Design review of a minibinder against a cell wall hydrolase

The target, a cell wall hydrolase or one domain of it: MRSFEWWLTCFSVAALLWFGDSMLPTLQRLDHTPVVIVGNGFDKLDQKDLDEAHVKLCSQRKPCRQLAEAVYFESRGEPILGQRAVAHTILNRVSAGRWPDTVSGVINYRCNFSYTCDGSRKQGYKEKDMHRQALMVAYEAIEGLSKDPTRGADHFIELNKVKDKPKWTRVYSKTVKIGNHTFYASR

The starting design, a 67-residue minibinder: MPGFEGMSKKEVEKYVELIAQIVAQDPEHMKKNPRARKYLKALLEEYEKKGGKKDNPSYKIIKEVLE

Folding the sequences together gives this model.
Amino acid sequence: MRSFEWWLTCFSVAALLWFGDSMLPTLQRLDHTPVVIVGNGFDKLDQKDLDEAHVKLCSQRKPCRQLAEAVYFESRGEPILGQRAVAHTILNRVSAGRWPDTVSGVINYRCNFSYTCDGSRKQGYKEKDMHRQALMVAYEAIEGLSKDPTRGADHFIELNKVKDKPKWTRVYSKTVKIGNHTFYASR
Amino acid sequence: MPGFEGMSKKEVEKYVELIAQIVAQDPEHMKKNPRARKYLKALLEEYEKKGGKKDNPSYKIIKEVLE
Repeated sequence: MRSFEWWLTCFSVAALLWFGDSMLPTLQRLDHTPVVIVGNGFDKLDQKDLDEAHVKLCSQRKPCRQLAEAVYFESRGEPILGQRAVAHTILNRVSAGRWPDTVSGVINYRCNFSYTCDGSRKQGYKEKDMHRQALMVAYEAIEGLSKDPTRGADHFIELNKVKDKPKWTRVYSKTVKIGNHTFYASR
Repeated sequence: MPGFEGMSKKEVEKYVELIAQIVAQDPEHMKKNPRARKYLKALLEEYEKKGGKKDNPSYKIIKEVLE
């Protein structure tokens, strides 16, 4: 029964190969979102070399290392998109004019990031691969190479880990949920 | 200060190639983001300083975003 529906999907892929560049509007639109991993150069990209470069470049700059620290402690168990979201949320605070205008200033502002106040920071980076990933995520965010996935959020929270929701979760606009974090824009 | 000054000529040339591939994924984002523009400008300046050739296809992809 279900194999009949799969045939329709396969037929569409075969039509792509058969018509090349001409007949269906969907096939004509593939020029901006290729369905195959070839044709835009990304199959040739050595992701390992790019990651190594970004880890090295981030490690050379204190603001980037500090952003990576926050990404590690706040999101090391999250999908990479969630780690990117945390990085961009911090950077949105840096540029907002309502928080300190440096990464260090935002991260250490009061105890907004609990890892700065609860002793976790002194334990170091037990998950070395997650710290390496945090460095590359932070670099791509701080240099503008990745998009902000949060629609300008400046707050986030893991709602299922709080007993009582903070007042601001009722006042600020929810923008997106990514992984276990819910993101909010205060304006 | 992105830190490109510490890269060798070979490292900068390879990095220009890698970044051009990222730029090609979403050139409109790169054009519109002030941090990305500053970063790409600094990268191309270091590439040129180290003797990189302007007829390099990867250089041209990045340069087009800045123009």

In the starting model, binder helix 1 lay against target F42 and the helical residues D49, L50, A53, H54 and L57. Binder helices 2 and 3 met a second stretch of the target, where a helix bearing Y139, I142 and E143 runs into the loop from G144 to K147. All structures and outcomes here came from computation, and none was measured in an experiment. Each variant was a mutation of the running best binder, initially the starting design.

1. A36L made predicted binding much weaker. Binder A36, in helix 3, had rested against target G144 and formed a backbone-to-backbone hydrogen bond with E143. With leucine, the binder could not be placed reliably. Such a close approach of the two backbones probably left no room for a larger side chain.

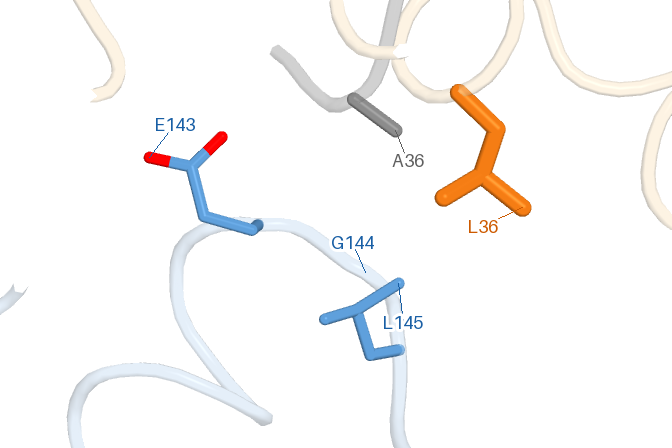
A36L beside target E143, G144 and L145, with the old side chain in gray, the new one in orange and target residues in blue. In every panel, a dashed line is a polar contact in that particular model; the description keeps to bonds found in a majority of the models.

2. E11K scored below the running best. Binder E11, in helix 1, had only grazed target K56, and the lysine found no lasting partner. The binder shifted, gaining contacts that included a salt bridge from its K14 to target D46, but losing others with target D49, L57 and R61. Placing a positive charge near target K56 may have prompted the move.

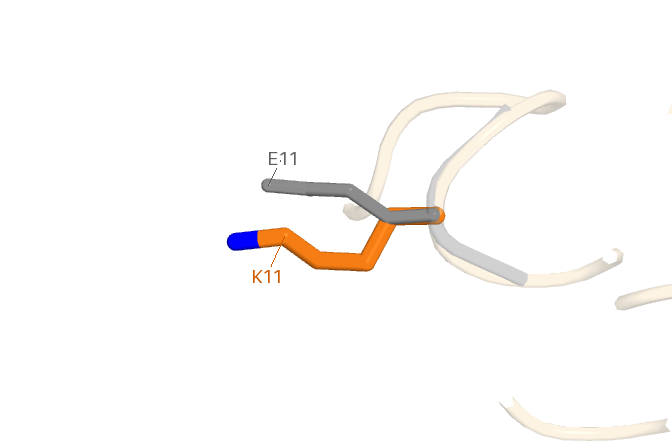
E11K, with the old binder laid onto the new pose and no target residue near enough to draw.

3. With F4Y, predicted binding was weaker. In the binder's N-terminal loop, phenylalanine had brushed target Y139, whereas tyrosine brushed L57. These marginal contacts did not explain the loss.

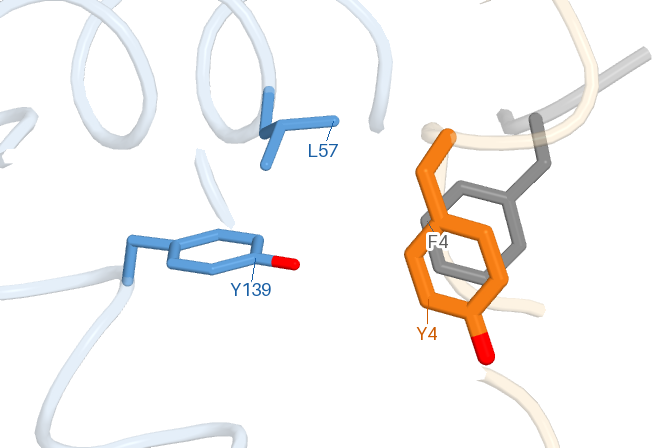
F4Y with target L57 and Y139.

4. Q25F also scored below the running best. Binder Q25, in helix 1, had leaned on target F42, but the new ring made no stable contact with the target. The salt bridge from binder K14 to target D46 appeared again and evidently did not compensate.

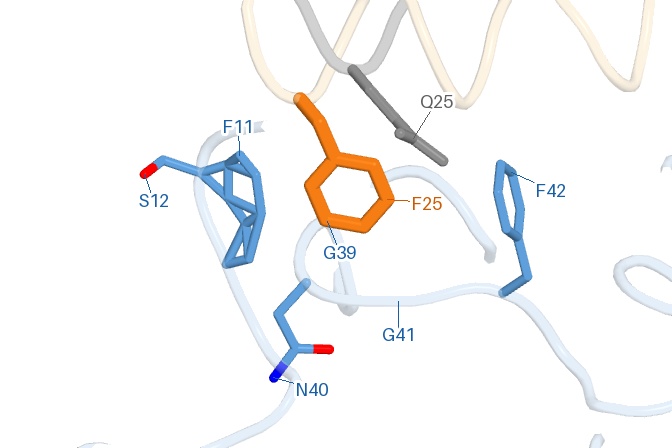
Q25F with nearby target residues, including N40, G41 and F42.

5. R35Y weakened predicted binding. Binder R35, in helix 3, had hydrogen-bonded to the backbone of target I142, while tyrosine only skimmed I142, E143 and G144. Binder M1 and Q25 also lost their contacts with target R61 and F42. Arginine's long, positively charged side chain probably suited the backbone carbonyls exposed at the end of the target helix.

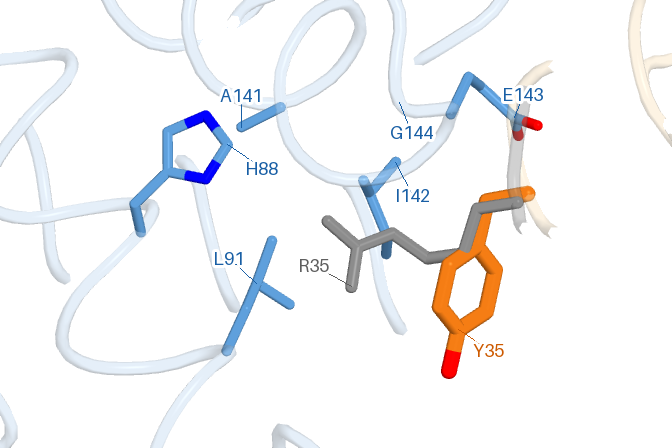
R35Y with target H88, L91 and A141 through G144.

6. Y15G scored far below the running best. Binder Y15, in helix 1, had covered target A53, H54 and L57 and hydrogen-bonded to H54. The glycine variant had no dependable binding position. Losing the ring likely removed an anchor, and glycine may also have loosened the helix.

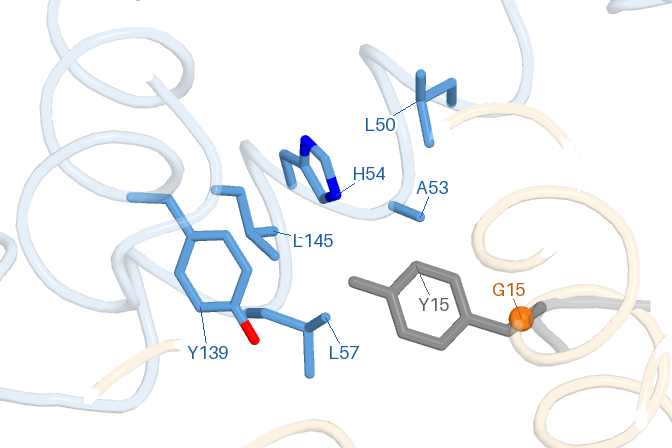
Y15G laid onto the earlier design's pose, with target residues including A53, H54 and L57.

7. M30Y gave much weaker predicted binding. Binder M30, in helix 2, had sat against target L145. Tyrosine kept that contact and added a hydrogen bond to the L145 backbone. Elsewhere, binder D26 gained packing against target K147, and binder Q25 left target F42. These changes did not account for so large a drop.

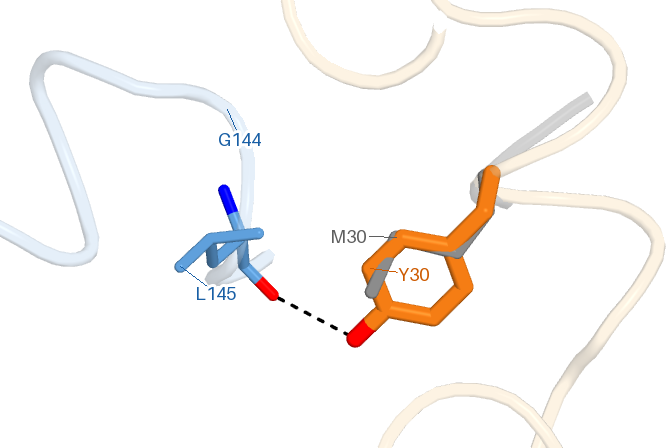
M30Y with target G144 and L145.

8. L18H scored about level with the running best and was not kept. Binder L18, in helix 1, had touched target D49 and L50, and histidine touched D46 and L50. Binder Y15 gained contact with target L50 while binder Q25 lost target F42, so the changes may have offset each other.

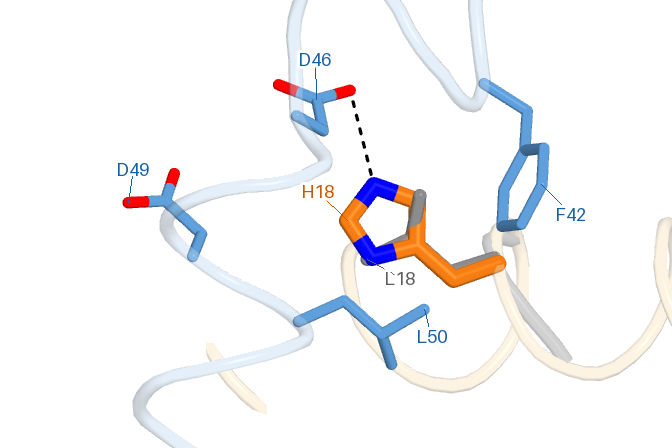
L18H with target F42, D46, D49 and L50, the old binder laid onto the new pose.

9. Q21K made predicted binding much stronger and became the running best. Like the glutamine in helix 1, lysine lay against target F42, but it also formed a salt bridge with D46. Binder K14 bridged to the same aspartate, while binder M1 lost its backbone hydrogen bond to target R61. Lysine seemed to suit this spot by offering a hydrocarbon stem to the ring and a charged tip to the acid. All later variants carried Q21K.

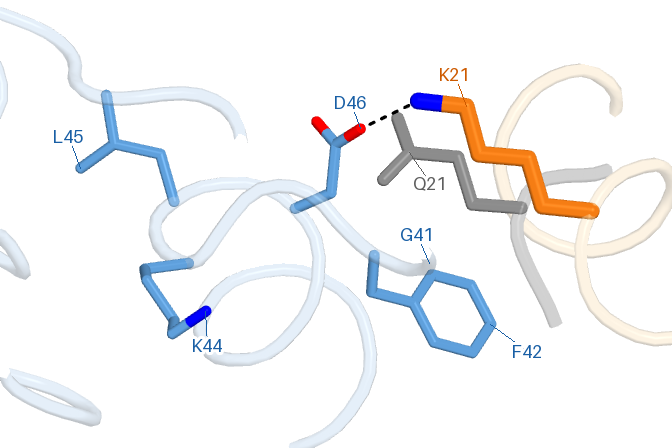
Q21K with target G41, F42, K44, L45 and D46.

10. L18F left predicted binding essentially unchanged, so leucine stayed. In the running best, binder L18 contacted target D46, D49 and L50. Phenylalanine kept these and reached F42, but binder I22 lost its contact with target L50. Together with L18H, this suggested a tolerant position where a ring brought no net gain.

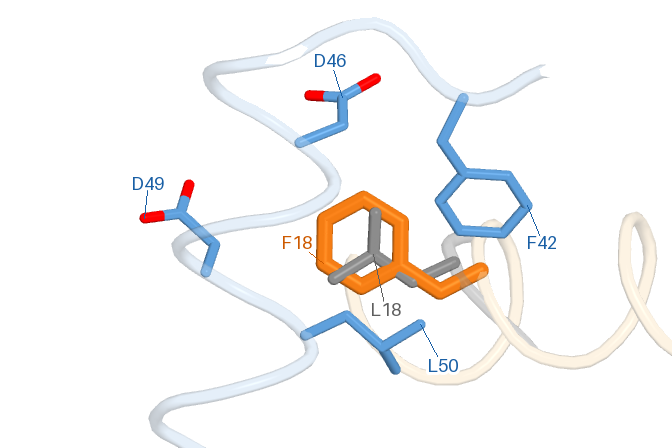
L18F with target F42, D46, D49 and L50.

11. H29D fell far below the running best. Binder H29, in helix 2, had hydrogen-bonded to the backbone of target G144 and rested on K147. Aspartate kept only the K147 contact, with no salt bridge despite the opposite charges. The likely cost was that aspartate could not donate a hydrogen bond to a backbone carbonyl.

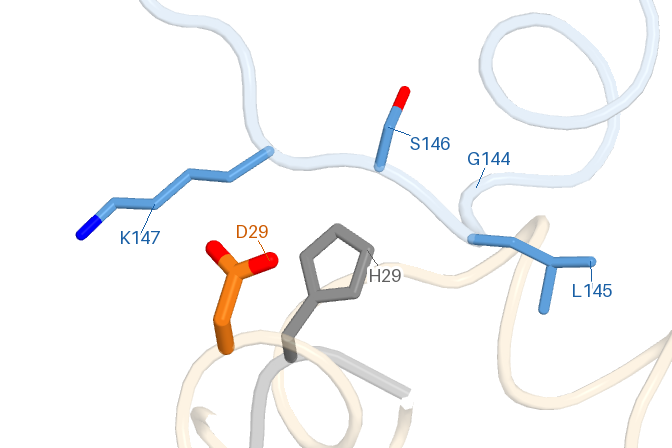
H29D with target G144, L145, S146 and K147.

12. Predicted binding was weaker with R35W. In the running best, binder R35 hydrogen-bonded to the backbones of target A141 and I142, whereas tryptophan made only glancing contact with I142, E143 and G144. As with tyrosine, an aromatic side chain apparently could not reproduce arginine's bonds to the helix end.

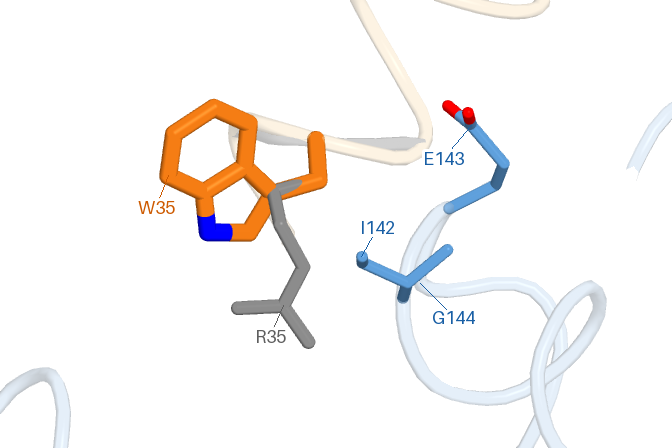
R35W with target I142, E143 and G144, the old binder laid onto the new pose.

13. M30K scored far below the running best. Lysine retained methionine's contact with target L145 and added a hydrogen bond to its backbone, and binder H29 gained contacts with target S146. The contacts alone did not explain the result, though partly burying a charge beside a leucine may have been costly.

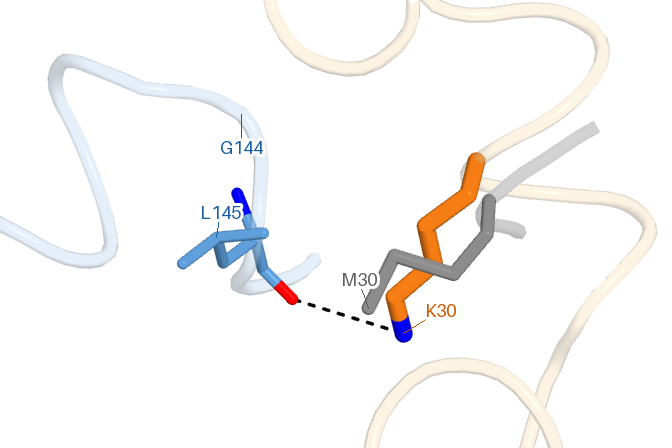
M30K with target G144 and L145.

14. M30V likewise made predicted binding much weaker. Valine lost methionine's steady contact with target L145. The salt bridge from binder K14 to target D46 went too, as did the hydrogen bond from binder R35 to target A141. Taken together, the mutations at position 30 suggested a need for a long, flexible, nonpolar side chain, with valine too short, tyrosine too bulky and lysine too polar.

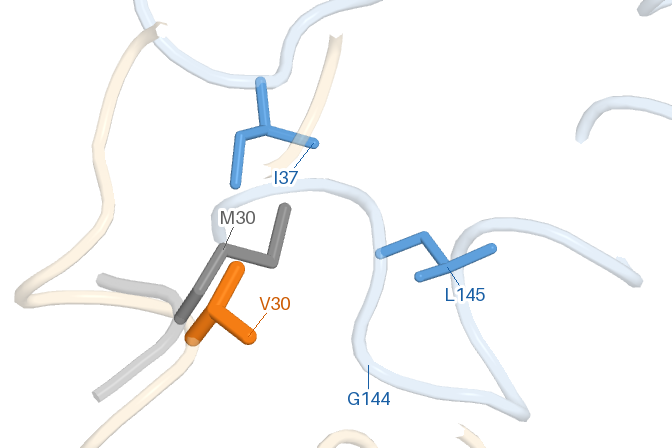
M30V with target I37, G144 and L145.

15. I19A scored far below the running best. Binder I19, in helix 1, had only lightly touched target L50, H54 and L145, and alanine held none of them. The binder shifted, pairing its E11 with target K56, but binder Y15 lost its hold on target H54 and binder K14 its salt bridge to target D46. Isoleucine may have filled space that kept helix 1 in position.

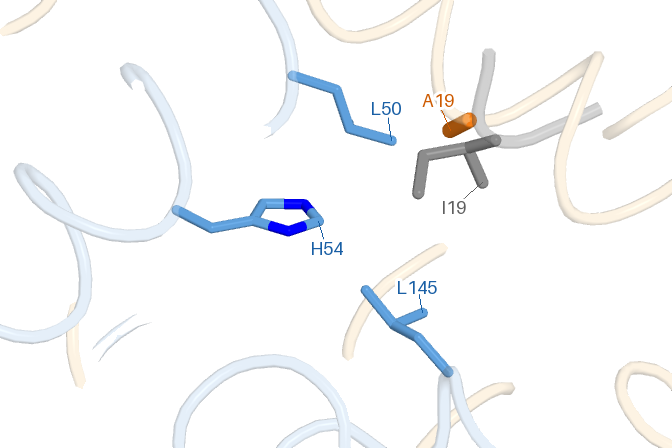
I19A with target L50, H54 and L145.

16. Y39H scored above the running best and replaced it. In binder helix 3, histidine preserved tyrosine's hydrogen bond to target Y139 and its packing against Y139, E143 and L145. The gains lay elsewhere: binder K21 hydrogen-bonded to the backbone of target G41, and binder R35 settled against target E143. The smaller ring may have let the binder seat more closely.

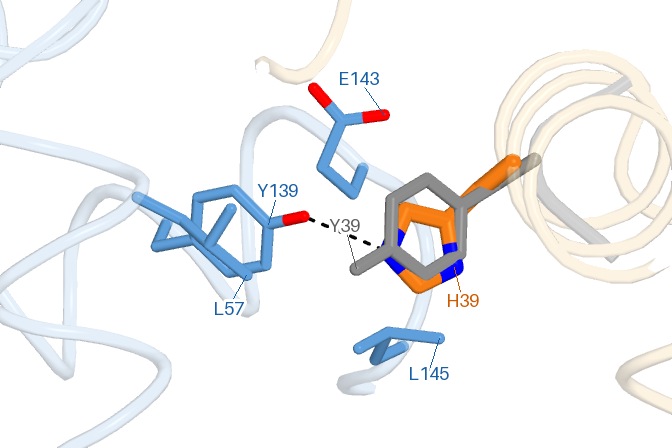
Y39H with target L57, Y139, E143 and L145.

The best design overall was Q21K/Y39H, with a confidently modelled interface and much stronger predicted binding than the start: MPGFEGMSKKEVEKYVELIAKIVAQDPEHMKKNPRARKHLKALLEEYEKKGGKKDNPSYKIIKEVLE

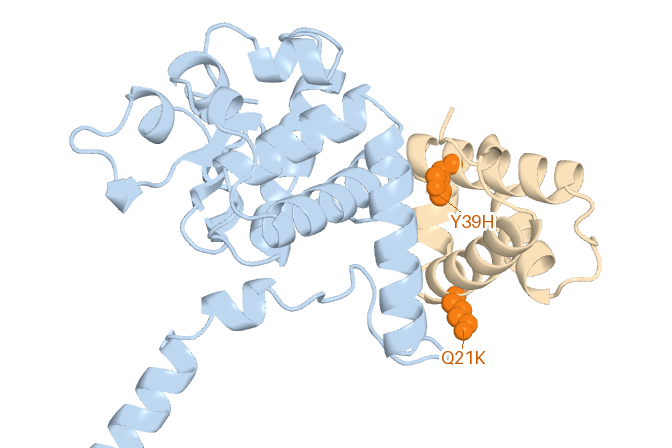
The final complex, with the target in pale blue, the binder in pale orange and the Q21K/Y39H side chains as orange spheres.

On helix 1, the predictions favored positive charge facing target D46, supplied by binder K21 and K14, although the K14 salt bridge also appeared in variants that scored lower. They favored a large, hydrogen-bonding ring at binder position 15 against target A53, H54 and L57, with hydrophobic support from binder I19. Binder position 18 accepted leucine, histidine or phenylalanine.

Along target Y139 to K147, the predictions favored a close fit and hydrogen bonds to the backbone. In the binder, that meant a donor such as histidine at 29, methionine at 30, arginine at 35, a small residue at 36, and histidine over tyrosine at 39. They disfavored aromatics at binder positions 25 and 35, tyrosine at 4, lysine at 11, aspartate at 29, bulk at 36 and truncation at 15 or 19. Every replacement tried for binder M30 gave much weaker predicted binding, even those that added a hydrogen bond.